Interviewer: The target is a transglutaminase-like domain-containing protein from Opitutae: MLPCIFGLSSASGVTLPELEHLPKLTPKKFAAKFADFDYRYYREVQPAEVFLRDKVGDCDDYAVLADYILPLRGYETRLIHVRLAGRIAHAVCYVTEDNAYLDYNNRSVFFRLTKSRPTLRAIAEKVADSLDANWTTASEFSYSYESDRKTILATVARNAPPEDDPPIGRANSPQKSLRVD

The starting minibinder has 66 residues: MEEFKNAKMRLLFSEPGITPKGRPIRIYYYLVKKDGKWYMLVEFKDLETGKTYYDYFELPGYEEER

Predicted complex (target, then binder):
Amino acid sequence: MLPCIFGLSSASGVTLPELEHLPKLTPKKFAAKFADFDYRYYREVQPAEVFLRDKVGDCDDYAVLADYILPLRGYETRLIHVRLAGRIAHAVCYVTEDNAYLDYNNRSVFFRLTKSRPTLRAIAEKVADSLDANWTTASEFSYSYESDRKTILATVARNAPPEDDPPIGRANSPQKSLRVD
Amino acid sequence: MEEFKNAKMRLLFSEPGITPKGRPIRIYYYLVKKDGKWYMLVEFKDLETGKTYYDYFELPGYEEER
């Protein structure tokens, strides 16, 4: 029985167990799994199974799933949240090994790896440019599907001193967990 | 920052944070009207030193609700 792919939901889409167990899943191959997905704003992160079933989500849904799946393949990933002046904030998943972040927004497809230096400022500048917007702050955060909670790990502001912009994922200072309100 | 000294300001929200080097901070987001234009003013406060940093962005087309 062949799956029905266009015009209706398909039960044969990529599943969470498939993503968890596929051998040799690279960031580029991961992104390609979402080629037929759509963008829609959601206030909260969707459960991964719902997101994959419905094939629609926002930047948080795509970034958080990448941050869950790619480390299972040994990649080091970091979640980045960029606040934009007068616009909805945007989230991406930085992949250390690729020196790039995975980004899905309503202007491009998810498999867009964008090269960037591994700092919050460099990532925020590229994200803001891609959205034709001005960034105000950028934060590294963590997320767990089990708790459904975002925790801010580090934040920089555009005009704060640049010495507080070390490489993400390699900071030597302790980081305190903060709840996202 | 002096250019907003007597401007009408409204705090939209604030949030706590921590810098990559572990310094506690708080960030304040204001809506500001000056010379007939609307801006977002961002205040970044280092809670250990009390030092603050400011940034602002024009919000073209913004209309305040009644």

Where do they meet?

Designer: Binder strands cover the target's R83, T136, T137 and the stretch from A154 to P161, while a binder loop reaches E163 and P166. The structures are computed, so every effect on binding is a prediction, not a measurement.

Interviewer: What does I18M+Y56E do to the binder?

Designer: I18 pairs its backbone with target T155 and rests against K176 and L178; Y56 has no lasting target contact. The model finds this design about as likely to bind, so the start remains the running best. M18 keeps only the backbone bond, suggesting that the side-chain packing is dispensable.

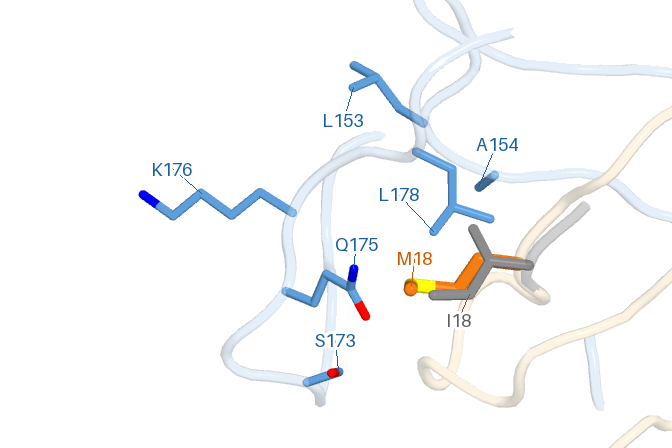
I18M near target K176 and L178, with the old side chain gray, the new one orange and target residues blue. These views use one predicted model apiece and draw its polar contacts as dashes; a bond that most other predictions lack is treated as absent in the text.

Interviewer: And E15P+P16R?

Designer: E15 forms a salt bridge with target R83, and P16 grazes L178. Predicted binding becomes far less likely, with no reliable placement on the target. Proline removes the charge and may distort the strand, though P16R could contribute.

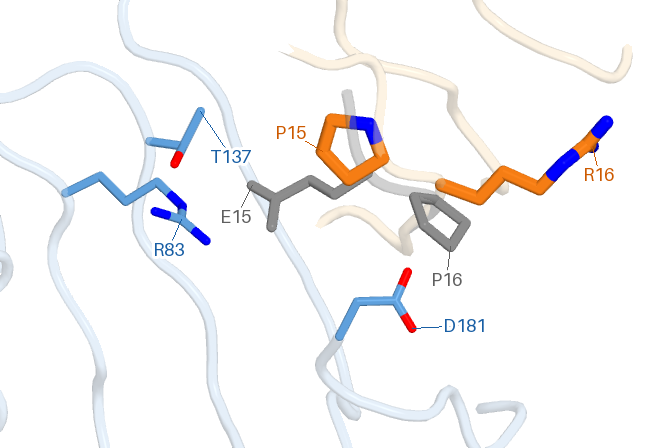
E15P+P16R overlaid on the earlier pose, near target R83 and T137.

Interviewer: What about R23K+F44H?

Designer: R23 brushes target D164, while F44 lies against A157 and A160. By the model, this design is much less likely to bind. No clear pose emerges; polar histidine may suit those alanines poorly.

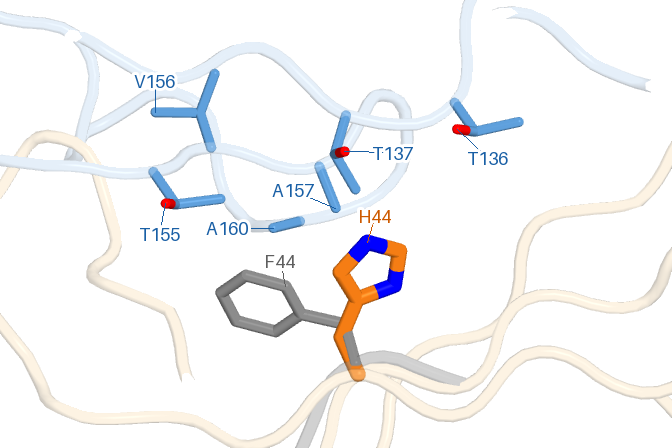
F44H overlaid on the earlier pose, near target A157 and A160.

Interviewer: How does P20K+V42Q fare?

Designer: P20 nestles among target A154, V156 and P166, and V42 meets T136. The modelled likelihood of binding falls sharply, leaving the pose uncertain. Long polar side chains may fit badly where compact nonpolar ones sit.

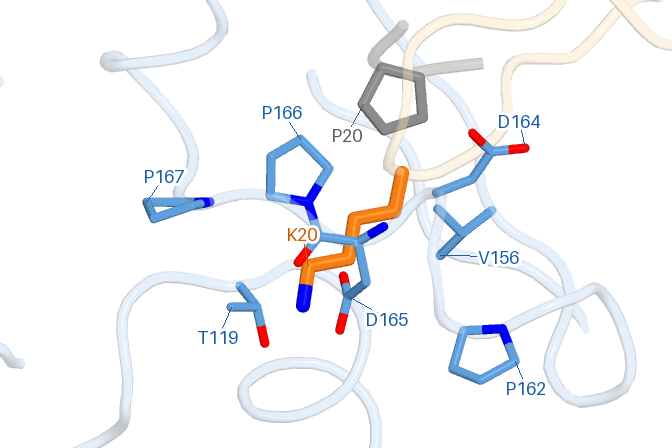
P20K overlaid on the earlier pose, near target V156 and P166.

Interviewer: And F13N+L59A?

Designer: F13 leans on target R83; L59 skims A85 and G86. Binding is far less likely in the model, which gives no dependable arrangement. Losing the ring against arginine is one plausible cause.

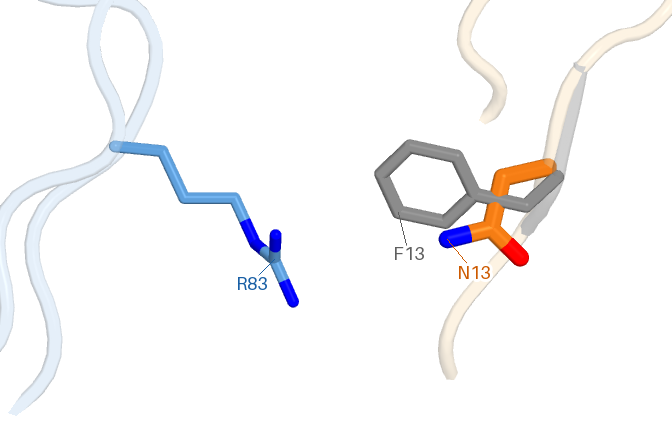
F13N overlaid on the earlier pose, beside target R83.

Interviewer: What happens with K21L+D55E?

Designer: K21 hydrogen-bonds to the backbone of target E163. D55 makes a salt bridge with target R158 and a hydrogen bond with N159. The design is predicted to be much less likely to bind and lacks a convincing pose. Leucine's side chain cannot donate a hydrogen bond, and glutamate's extra length may misplace the charge.

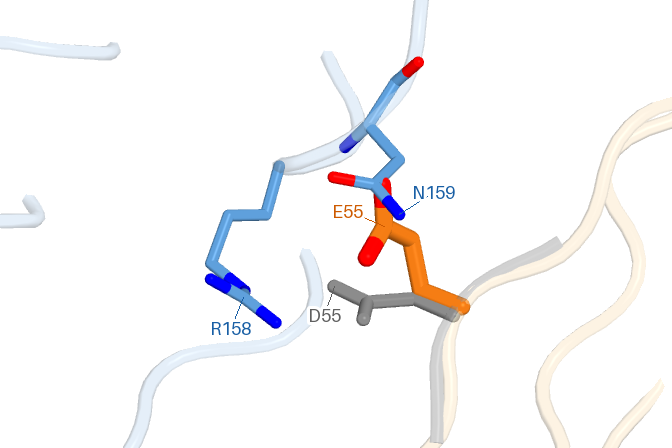
D55E overlaid on the earlier pose, beside target R158 and N159.

Interviewer: And G22I+Y29I?

Designer: G22 makes no consistent contact, while Y29 presses on target R83 and hydrogen-bonds to T137. The model rates binding far less likely and cannot place the binder reliably. Either the lost ring or the loss of glycine's backbone freedom could be responsible.

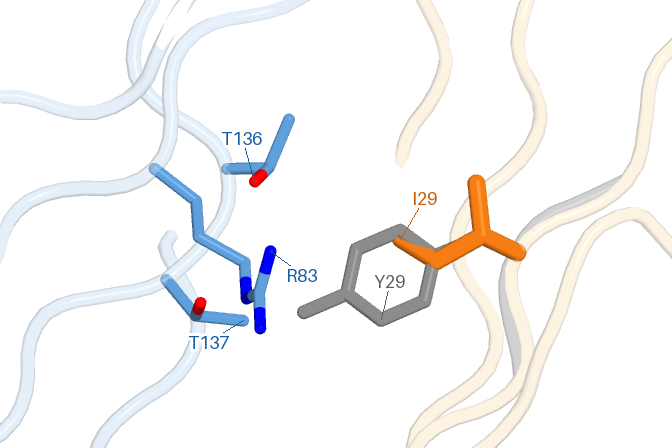
Y29I overlaid on the earlier pose, near target R83 and T137.

Interviewer: What of K21E+L59F?

Designer: K21 bonds to target E163's backbone, and L59 lightly meets A85 and G86. This pair is much less likely to bind, by the model, and its pose is unresolved. Target E163 and D164 may repel glutamate, or phenylalanine may crowd its surroundings.

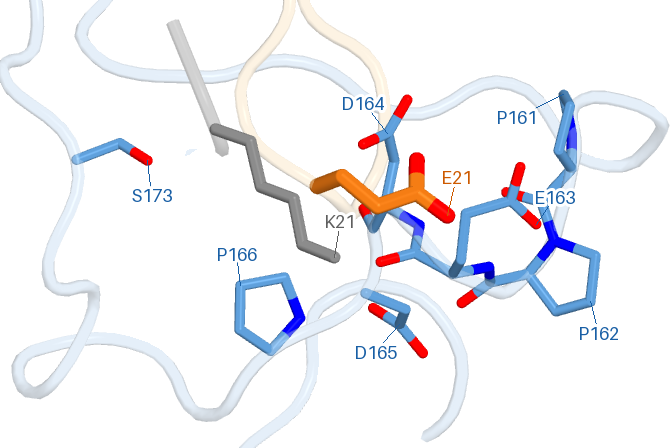
K21E overlaid on the earlier pose, near target E163, D164 and D165.

Interviewer: How about Y29F+M40E?

Designer: Y29 contacts target R83 and T137, whereas M40 only grazes A85 and G86. The model finds this design more likely to bind, and it becomes the running best. F29 lies against both R83 and T137 without the hydroxyl. E40 meets A85 and hydrogen-bonds to G86's backbone, possibly adding an anchor, but neither mutation can take sole credit.

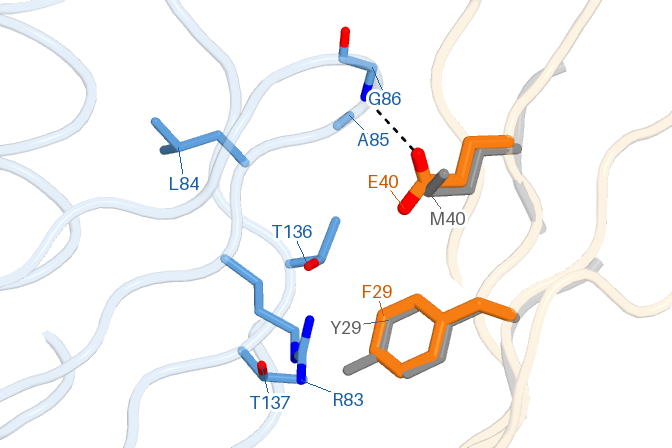
Y29F+M40E with target R83, A85, G86 and T137.

Interviewer: From there, what does E15K+Y54G do?

Designer: E15 pairs with target R83, and Y54's backbone bonds to N159. Computed binding becomes far less likely. K15 has no stable contact, though G54 keeps the backbone bond. Binder E40 now pairs with R83 and F44 gains target T137 and T155, but binder F13, K21 and I25 lose contacts. Charge reversal and a more flexible strand may both unsettle the interface.

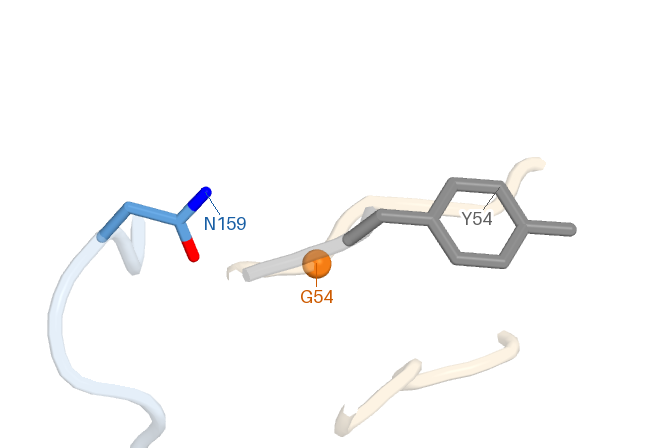
Y54G beside target N159.

Interviewer: And F29Q+D55Q?

Designer: F29 covers target R83 and T137; D55 pairs with R158 and touches N159. The predicted chance of binding drops steeply. Q29 hardly engages the target, Q55 touches R158 and N159 without a salt bridge, and binder Y54 loses its backbone bond. Both ring and charge may matter.

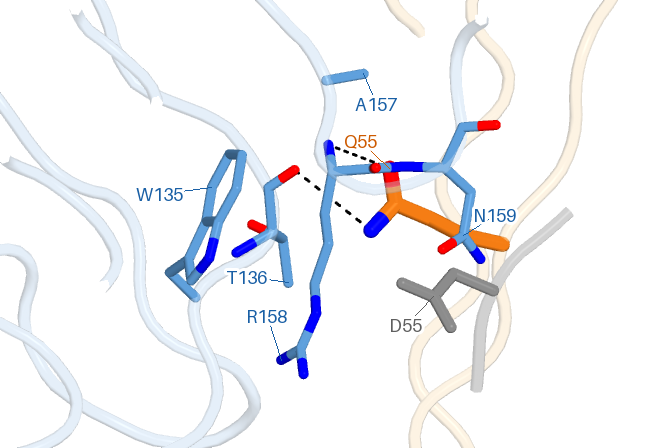
D55Q beside target R158 and N159.

Interviewer: What about T19V+V42I?

Designer: In the running best, T19 sits against target D164 and V42 against T136. Modest as these mutations look, the model makes binding far less likely and offers no trustworthy pose. Position 19 may prefer a hydroxyl near aspartate, or position 42 may lack room, which would also fit V42Q.

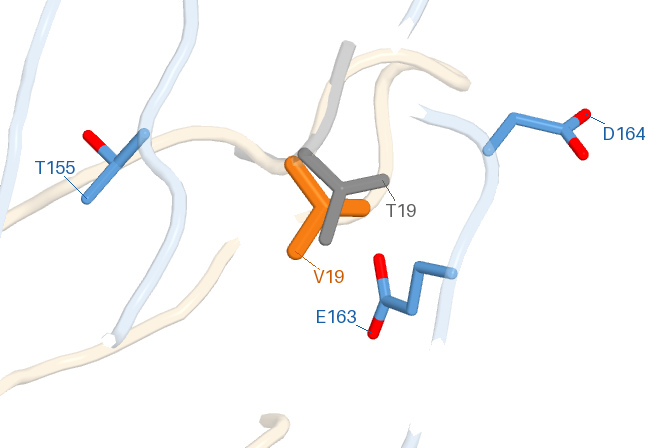
T19V near target T155, E163 and D164.

Interviewer: And G17H+F44V?

Designer: G17 has no regular target partner; F44 rests on target A157 and A160. Binding is more likely by the model, so both mutations carry forward. H17 lies against target I152 and T155 and hydrogen-bonds to T155. V44 just brushes A157, and binder I25 loses T155. Histidine's contacts may outweigh those losses. A large ring at 44 appears optional here, so any trouble from F44H may reflect polarity.

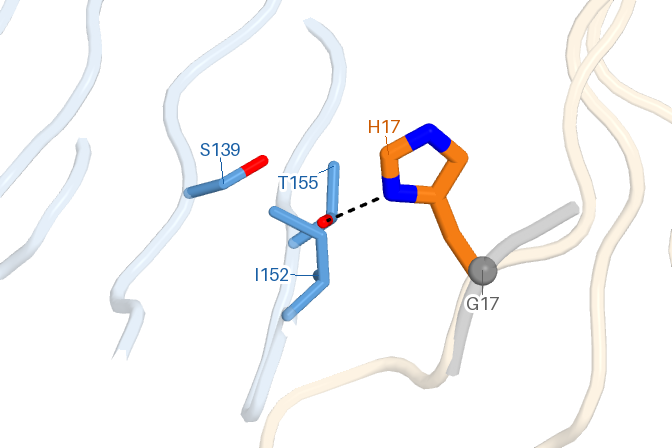
G17H with target S139, I152 and T155.

Interviewer: How does K21N+Y53W compare?

Designer: K21 now only skims target E163, and Y53 covers A160 and P161. The predicted likelihood of binding is essentially unchanged, and the running best stands. N21 lightly touches target E163, D164 and P166, while W53 keeps P161. Neither seems to add a firm interaction.

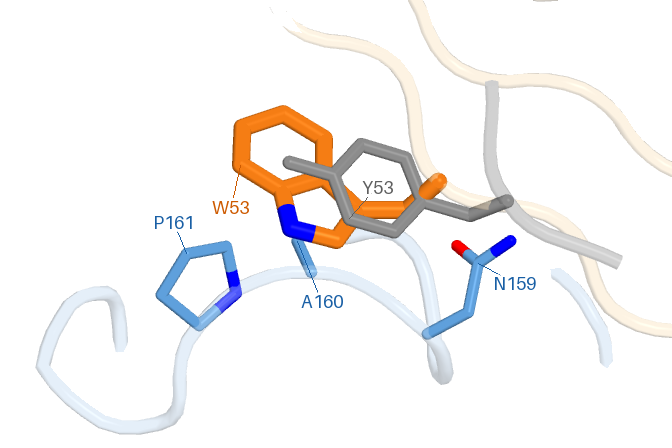
Y53W near target N159, A160 and P161.

Interviewer: What happens with E3K+K21R?

Designer: E3 has no sustained target contact, and K21 has that faint touch on target E163. This design is more likely to bind, according to the model, and becomes the running best. R21 hydrogen-bonds to E163's backbone and lies against P166, while K3 stays unengaged. Arginine's reach is a plausible explanation, although a charge effect from E3K remains possible.

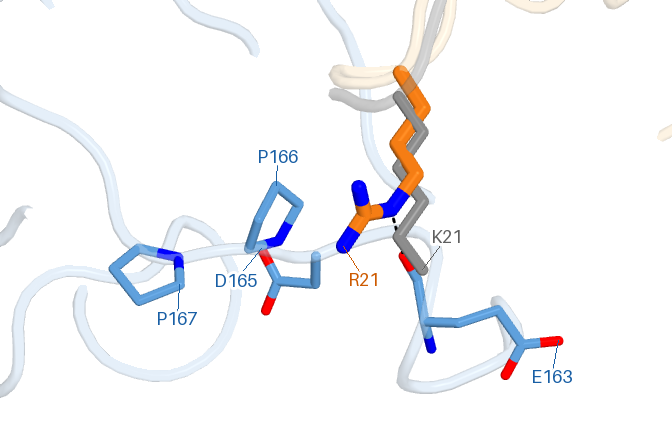
K21R near target E163 and P166.

Interviewer: And E40P+Y54A?

Designer: E40 touches target A85 and bonds to G86's backbone; Y54's backbone bonds to N159. The model judges binding much less likely. P40 loses the hydrogen bond and scarcely reaches A85, and proline may disturb the strand. A54 keeps its backbone bond, so the contacts reveal no cost there, though one may exist.

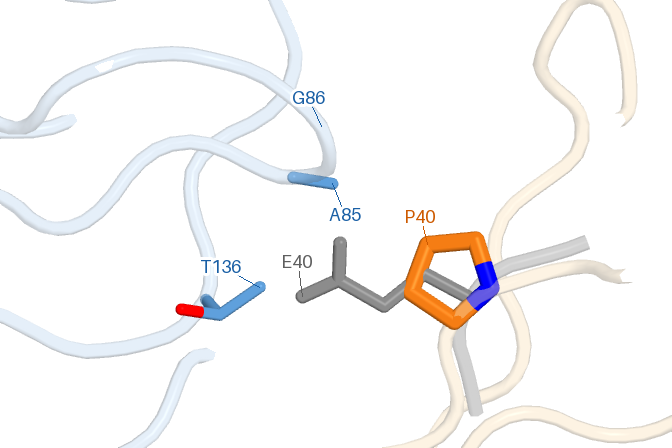
E40P near target A85, G86 and T136.

Interviewer: Which design is best overall?

Designer: The one carrying E3K+G17H+K21R+Y29F+M40E+F44V, predicted to be far more likely to bind than the start: MEKFKNAKMRLLFSEPHITPRGRPIRIYFYLVKKDGKWYELVEVKDLETGKTYYDYFELPGYEEER

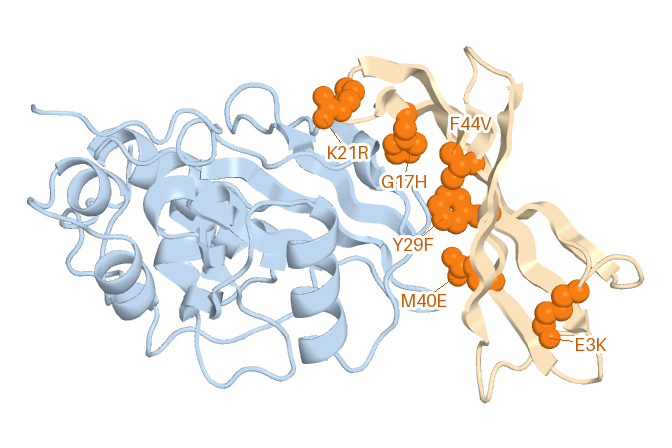
The final complex, with the target pale blue, the binder pale orange and side chains that differ from the start as orange spheres.

Interviewer: What does this target want from a binder?

Designer: The predictions favor surrounding target R83 with an acid at binder position 15 and aromatic rings at 13 and 29. They also favor binder D55 opposite target R158, E40 at the backbone of target G86, H17 against target T155, and R21 reaching target E163 and P166. Binder positions 18 and 54 supply backbone hydrogen bonds, while P20, V42, Y53 and F57 provide packing.

They argue against proline at 15 or 40, reversed charge at 15 or 21, replacing D55, enlarging V42, and removing the rings at 13, 29 or 54. Because the mutations come in pairs, each single-position preference remains an inference.